# Changing an antibody Fv against a DUF1579 protein

The surface this antibody covers spans several strands and neighbouring loops of a DUF1579 domain-containing protein from Amycolatopsis. It mixes aromatic, small polar and acidic side chains.

Target sequence, possibly a single domain: MDTRLIGYWSDQEVHPGSPEYTELGFRADGSGWMYWASWSTEFVVHRFGWHLPAPGMLIGRLHLTVGGEWSMDGGDVTHLAEYREEVDTVVELGWAIGPGPELTLDRPLDDALGGRRFRPVEEGGTDPTPAGA

Starting Fv, heavy and light: VH: QVQLLQSGAELVRPGSSVKISCKASGYTNKYSKNHWVKQRPGQGLEWIGQIRPETGRTHYNGNFRDKATLTADKSSSTAYMHLSSLTSEDSAVYFCARDNLGIGAFEYWGQGTLVTVSA VL: DIQMTQSPASLSVSVGETVTITCRASENIGNVLIWYQQKQGKSPQLLVYAADILEDGVPSRFSGSGSGTQYSLKINSLQSEDFGSYYCQHQSRSSSTFGAGTKLEIK

Predicted structure:
């Protein structure tokens, strides 16, 4: 089993100054999440199960989408969920980890939101998603 | 590319109502919202409200909460604005717009619908 | 509600000049600031988002800047096609506010 994907990943350092931000989490238990947020204070979370059926191939099974608005108060981010949708969507992606390390997906996990190139979240990184997502 | 086509101009009497449509064609992002904007002759832009077509959830400028009602039909990719109890102050061009959620801006605009309220 | 104070209301300038339009927010808006151009009789068109990022296809003579409560749109070496009205906008989580606009006219 290729364990290099396990961990937290962000595209913030790949696209500095971007008005949008994407983070991915891949847990060893086969669960994962995608967090997207924008400067217009919108956010979307996808929860998914994942597995690696072949070298360089990732299958994600999305089961939950939560979206809403975020706000910042004194450096703390608060999320207000406005909708929650149970889904059953399978996505199939090519993936690779190159120098850096840099994670590259051959297409975004959600085509409507983007996010294809990522760097590891440094020590102390946490799941940025709101409670209840 | 998204293109927004609005319904045609309306000439109506005070006290009546009007419903303006805005049909989207091309690729549509399910997270994006439709917005409505008022512009009186020679005046600036005034935001009326927004609707997320996927969920039907709306938010309004408080000045328009008793004036405008926003709906959407996602199967036909059409958003609607109903204006009620029309007065001469409602005479304006009304634009629909579609945001790009990733950049937070109104990236696509309809051509505008002129509403003239005349006794 | 956040208020956007845009100035000047109108400006008479010649082709080739440099123009600066300003927008002041009633509170810190965290660079959630957008600029639109509207030519007479036409729909608005997006110029700048996130305070300083140009929309694709917008000429590089346009630039946005600012932070906090103070923002500016600058047009270097004005061209004849740049005359029209300009609007700033702030979007928050459930509302949107436009500035009153700036009419840019040929001197």
């Amino acid at each position: 089993m290729d364990t290099r994907l396990i961990g937290y990943w962000s595209d913030q350092e790949v696209h500095p100054g971007s008005p949008e931000y994407t983070e991915l989490g891949f847990r060893a238990d086969g669960s994962g999440w995608m967090y997207w947020a924008s400067w217009s204070t919108e956010f979307v979370v996808h929860r998914f199960g994942w597995h690696l059926p072949a070298p360089g191939m990732l299958i994600g099974r999305l089961h939950l989408t939560v979206g809403g608005e975020w706000s910042m108060d004194g450096g703390d981010v608060t999320h207000l969920a406005e909708y929650r949708e149970e889904v059953d969507t399978v996505v199939e992606l090519g993936w690779a980890i190159g120098p850096g390390p840099e994670l590259t997906l051959d297409r975004p996990l959600d085509d409507a939101l983007g996010g294809r190139r990522f760097r590891p979240v440094e020590e102390g990184g946490t799941d940025p998603t709101p409670a209840g997502a | 590319q998204v293109q927004l086509l609005q319904s045609g101009a309306e000439l109506v009497r005070p006290g009546s109502s009007v419903k303006i449509s805005c049909k989207a064609s091309g690729y549509t992002n399910k997270y994006s919202k439709n917005h409505w904007v008022k512009q009186r002759p020679g005046q600036g832009l005034e935001w009326i409200g927004q609707i997320r077509p996927e969920t039907g959830r709306t938010h309004y400028n408080g000045n328009f909460r008793d004036k405008a009602t926003l709906t959407a039909d996602k199967s036909s990719s059409t958003a609607y604005m109903h204006l009620s109890s029309l007065t001469s102050e409602d005479s304006a061009v009304y634009f629909c717009a579609r945001d790009n959620l990733g950049i937070g801006a109104f990236e696509y605009w309809g051509q505008g619908t002129l509403v003239t309220v005349s006794a | 509600d956040i208020q956007m104070t845009q100035s000047p209301a109108s400006l008479s300038v010649s082709v080739g000049e440099t123009v600066t339009i300003t927008c002041r927010a009633s509170e810190n808006i965290g660079n959630v600031l957008i600029w639109y151009q509207q030519k007479q009789g036409k729909s608005p068109q997006l110029l700048v988002y996130a305070a300083d990022i140009l929309e694709d296809g917008v000429p590089s003579r346009f630039s946005g800047s600012g932070s906090g409560t103070q923002y500016s749109l600058k047009i270097n070496s004005l061209q004849s096609e740049d005359f029209g009205s300009y609007y700033c906008q702030h979007q928050s989580r459930s509302s949107s506010t436009f500035g009153a606009g700036t009419k840019l006219e040929i001197k």

Numbering runs sequentially along each chain, rather than following an antibody scheme. All structures and outcomes here are model predictions, untested by experiment. Each mutant is compared with the current lead, initially the starting Fv, which the model cannot place confidently on the target.

## 1. Heavy G102→F

Q: What does heavy G102→F do to predicted binding?

A: Decline. This change puts an aromatic ring into CDR-H3 where there was no side chain. Neither version docks convincingly, so contacts cannot explain the drop. The starting Fv remains the current lead.

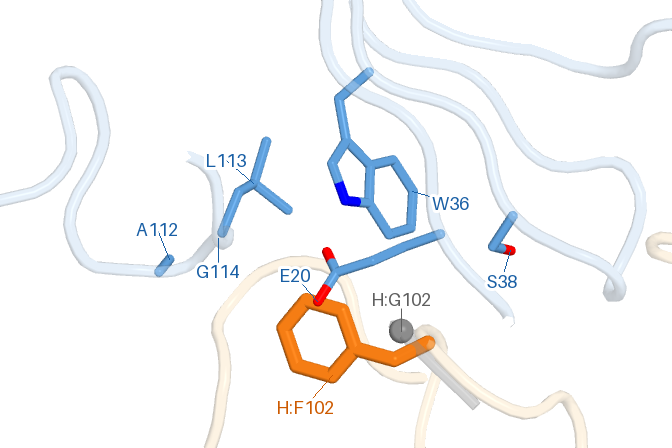
Heavy G102→F is shown with target E20, W36, S38 and L113, with the old side chain gray, the new one orange and target residues blue. Only one of the repeated predictions is pictured each time, with dashes for its possible hydrogen bonds; a bond that most other predictions lack is treated as absent in the text.

## 2. Heavy L101→P

Q: How does heavy L101→P compare with the current lead?

A: It is predicted to outperform it by a wide margin. The Fv now has a defined placement, with heavy P101 resting against target W36 and its backbone hydrogen-bonding to target S38 and S40. Proline restricts backbone motion and may hold CDR-H3 in a shape that suits these strand and loop residues. This mutant becomes the current lead.

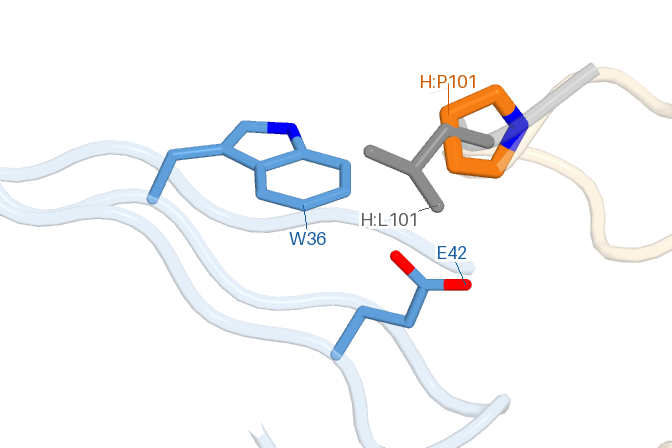
Heavy L101→P is shown with target W36 and E42.

## 3. Light V32→F

Q: Does light V32→F reduce predicted affinity?

A: Yes, it seems to fall sharply. In CDR-L1, valine lies against target W39, while phenylalanine reaches both W39 and S40. Heavy R52 gains a salt bridge to target E82, but light A50 loses its contact with W39. The larger ring may disturb the fit around this tryptophan. Valine stays.

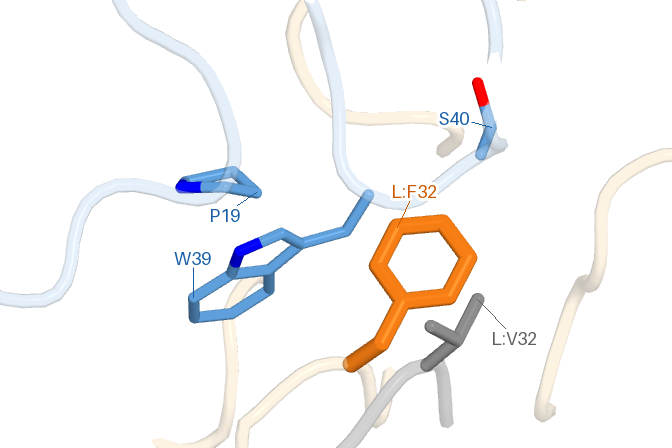
Light V32→F is shown with target P19, W39 and S40.

## 4. Heavy G102→A

Q: Is modelled binding weaker or stronger with heavy G102→A?

A: Much weaker. Glycine only grazes target P19, E20, W36 and S38, yet with one added methyl group the Fv has no reliable placement. Alanine may cost the loop some backbone freedom while offering no useful interaction in return. The change is dropped.

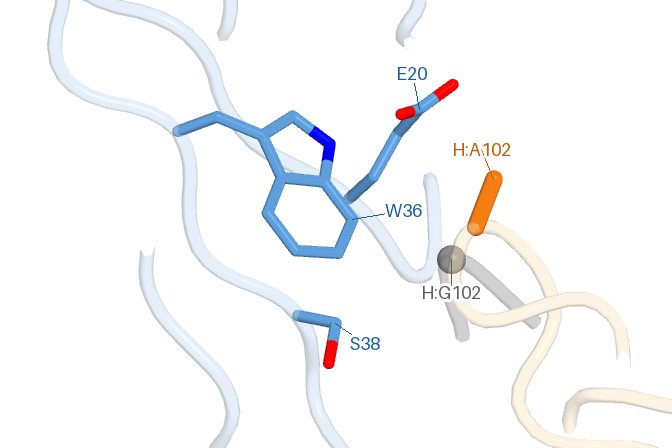
Heavy G102→A is shown with target E20, W36 and S38.

## 5. Light I53→M

Q: Is light I53→M expected to increase affinity?

A: No, little change is expected. This CDR-L2 isoleucine brushes target G17 and P19, whereas methionine makes no lasting contact. Heavy P101 also loses its backbone hydrogen bond to target S40. Neither interaction appears essential, and the current lead is kept.

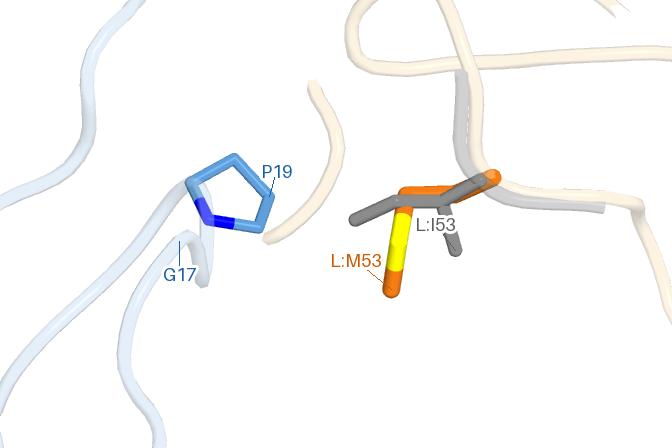
Light I53→M is shown with target G17 and P19.

## 6. Heavy G102→R

Q: Should I prioritize heavy G102→R when choosing binders to make?

A: Yes, predicted binding rises. Where glycine made only glancing contact, arginine lies against target E20 and L113 and forms a salt bridge with E20. Its long stem and positive tip suit a hydrophobic residue beside an acid. That gain apparently outweighs the loss of heavy P101's backbone hydrogen bonds to target S38 and S40. The current lead now carries heavy P101 and R102.

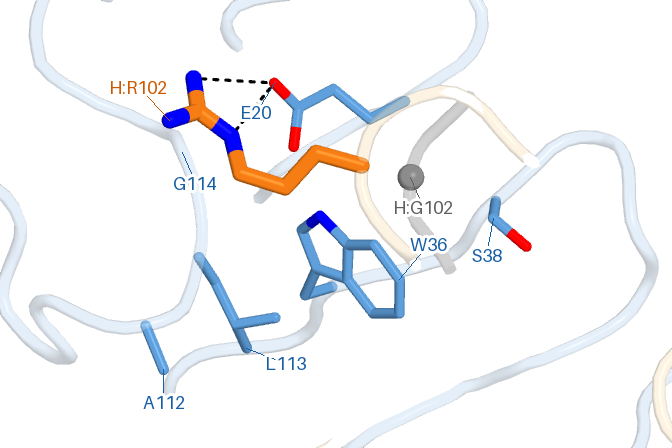
Heavy G102→R is shown with target E20, W36 and L113.

## 7. Heavy G104→S

Q: What effect does heavy G104→S have on predicted binding?

A: Negligible. This CDR-H3 glycine sits at the edge of target S40, and serine adds hydrogen bonds to that residue, including its backbone. Such bonds may merely replace ones to water, giving little net benefit. Glycine is retained.

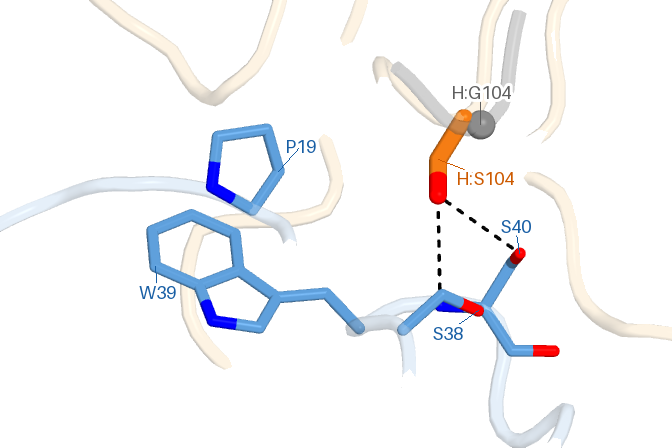
Heavy G104→S is shown with target S38, W39 and S40.

## 8. Heavy R102→Y

Q: How does heavy R102→Y measure up to the current lead?

A: It is predicted to fall far short. Arginine pairs with target E20 and touches L113, but with tyrosine the model finds no dependable binding position. A rigid, neutral ring cannot form the salt bridge, which suggests that bulk alone is not enough here. Arginine stays.

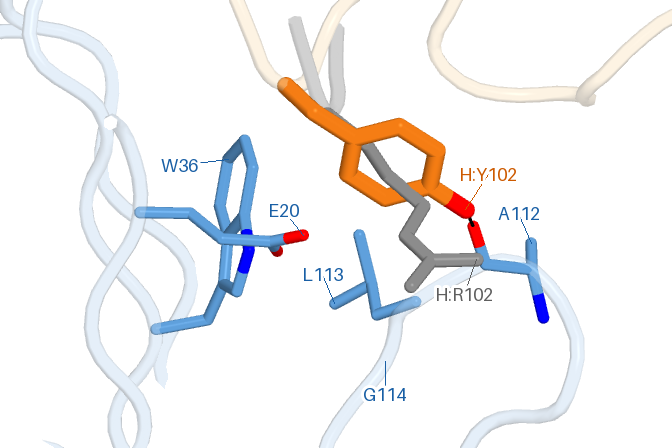
Heavy R102→Y is shown with target E20, W36 and L113.

## 9. Heavy Y31→V

Q: Does heavy Y31→V lower predicted affinity?

A: Yes, it appears to drop steeply. This CDR-H1 tyrosine nestles against target V44, D110, A112 and L113 and hydrogen-bonds to H46 and D110. With valine, the Fv no longer docks convincingly. The short, nonpolar side chain presumably cannot reproduce that combination of packing and polar bonds, and it is not kept.

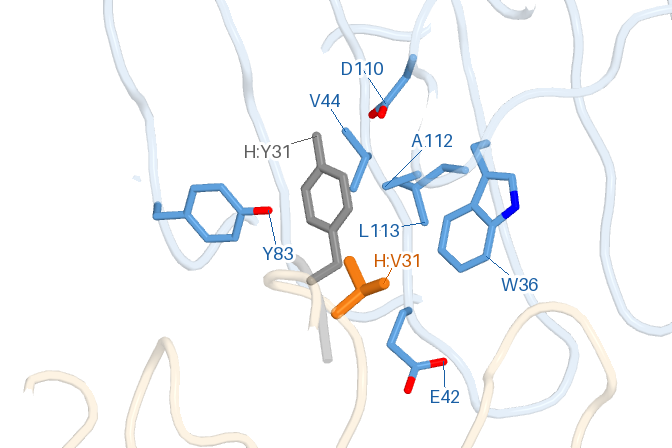
Heavy Y31→V is shown with target V44, D110, A112 and L113.

## 10. Heavy Y31→F

Q: Is computed binding weaker or stronger with heavy Y31→F?

A: Far weaker. Phenylalanine keeps the ring and lacks only the hydroxyl, yet the placement again becomes uncertain. This points to tyrosine's hydrogen bonds with target H46 and D110 as a key part of its contribution. Tyrosine remains.

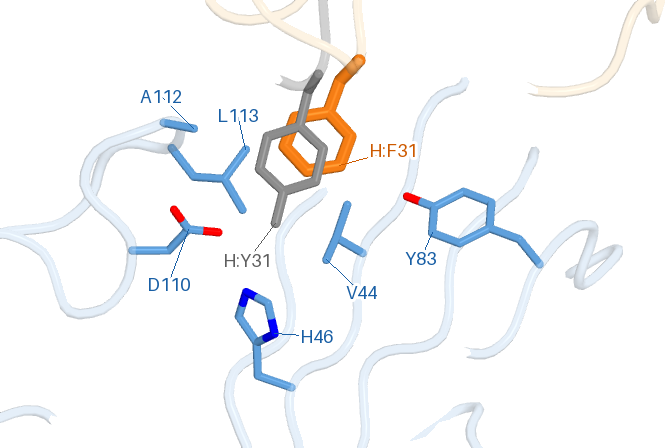
Heavy Y31→F is shown with target V44, H46, D110 and L113.

## 11. Heavy R102→K

Q: Is heavy R102→K expected to raise affinity?

A: No, a decrease is expected. Lysine still touches target E20 and L113 but forms no salt bridge. Elsewhere, heavy R52 gains contact with target Y83, and light A50 loses contact with target P19. Positive charge alone seems insufficient, perhaps because arginine's longer reach and broad tip engage E20 better. The current lead stands.

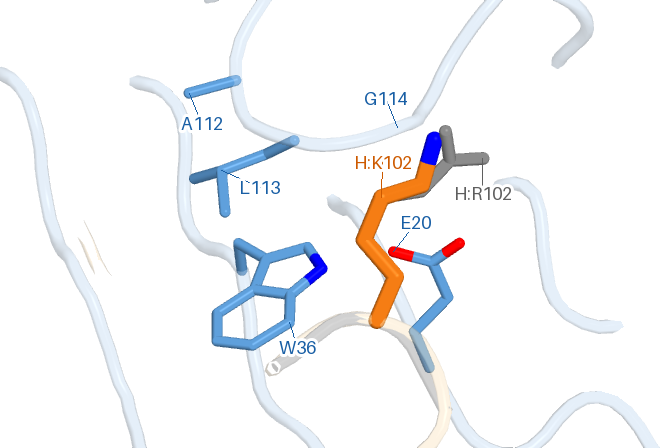
Heavy R102→K is shown with target E20, W36 and L113.

## 12. Light G30→M

Q: Should I give light G30→M priority?

A: There is no particular reason to, as predicted binding is about the same. In CDR-L1, methionine leans on target W39, which glycine only skims, and heavy R52 gains contact with target Y83. However, light N31 loses its contact with W39, and heavy R57 its salt bridge to target E82. These gains and losses may cancel. The change is left out.

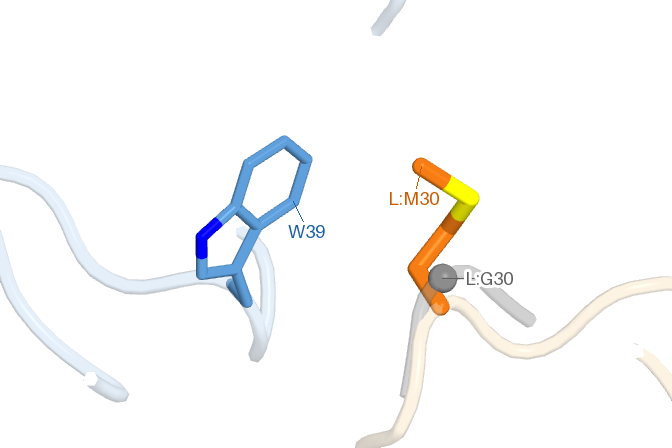
Light G30→M is shown with target W39.

## 13. Light R93→A

Q: Which word sums up the predicted effect of light R93→A on binding?

A: Improvement. This CDR-L3 arginine touches target E42, G68, E69 and E82, forming a salt bridge with E82. Alanine gives up G68 and E82, stays against E42 and E69, and adds packing with target T41. The backbone hydrogen bonds to target S40 and T41 survive.

Meanwhile, light S94 gains a hydrogen bond to target E69 and heavy R52 meets target Y83, although heavy R57 also loses its salt bridge to E82. The smaller side chain may let the loop settle more snugly, repaying both lost salt bridges. This mutant becomes the current lead.

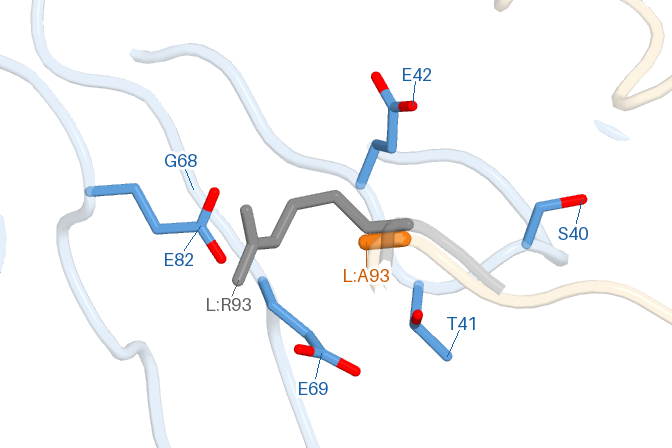
Light R93→A is shown with target S40, T41, E42, E69 and E82.

## 14. Light S92→I

Q: How does light S92→I fare against the current lead?

A: It probably matches it in predicted binding. This CDR-L3 serine makes faint contact with target S40, T41 and E69. Isoleucine presses against T41, but light V32 loses contact with S40, plausibly an even trade. Serine is kept.

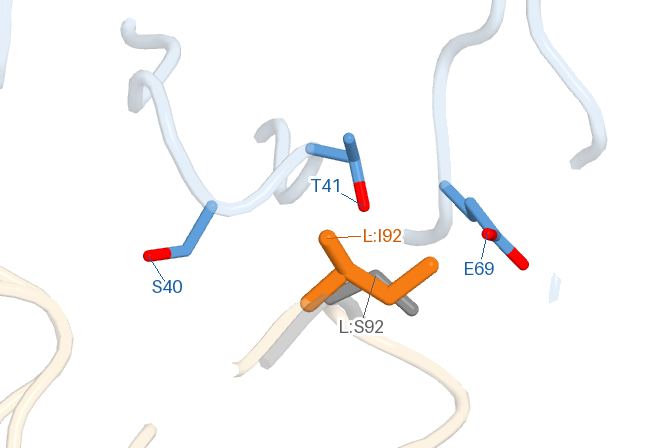
Light S92→I is shown with target S40, T41 and E69.

## The final design

The best design combines heavy L101→P, heavy G102→R and light R93→A. It has a confidently modelled interface and is predicted to bind far better than the starting Fv.

Final sequences: VH: QVQLLQSGAELVRPGSSVKISCKASGYTNKYSKNHWVKQRPGQGLEWIGQIRPETGRTHYNGNFRDKATLTADKSSSTAYMHLSSLTSEDSAVYFCARDNPRIGAFEYWGQGTLVTVSA VL: DIQMTQSPASLSVSVGETVTITCRASENIGNVLIWYQQKQGKSPQLLVYAADILEDGVPSRFSGSGSGTQYSLKINSLQSEDFGSYYCQHQSASSSTFGAGTKLEIK

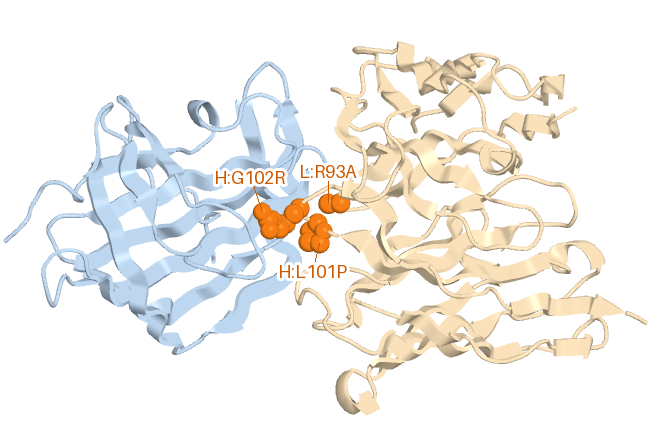
The final complex is shown with the target pale blue, the binder pale orange and the changed side chains as orange spheres.

## What this target wants from a binder

The predictions favor tyrosine at heavy 31, to pack among target V44, A112 and L113 and hydrogen-bond to H46 and D110. They favor arginine at heavy 102, to pair with target E20. Proline is preferred to leucine at heavy 101, probably for loop shape, since its early hydrogen bonds prove dispensable. Heavy K33 and R52 also form salt bridges to target E42, though no mutant probes them.

On the light chain, N31, V32 and A50 surround target W39, while Y49 and A50 meet target P19. A small side chain is favored at light 93, whose backbone bonds to target S40 and T41.

The predictions argue against removing the heavy 31 hydroxyl, placing alanine, lysine or an aromatic ring at heavy 102, and enlarging light 32 to phenylalanine. Extra contacts from light M30, light I92 or heavy S104 bring no clear predicted gain.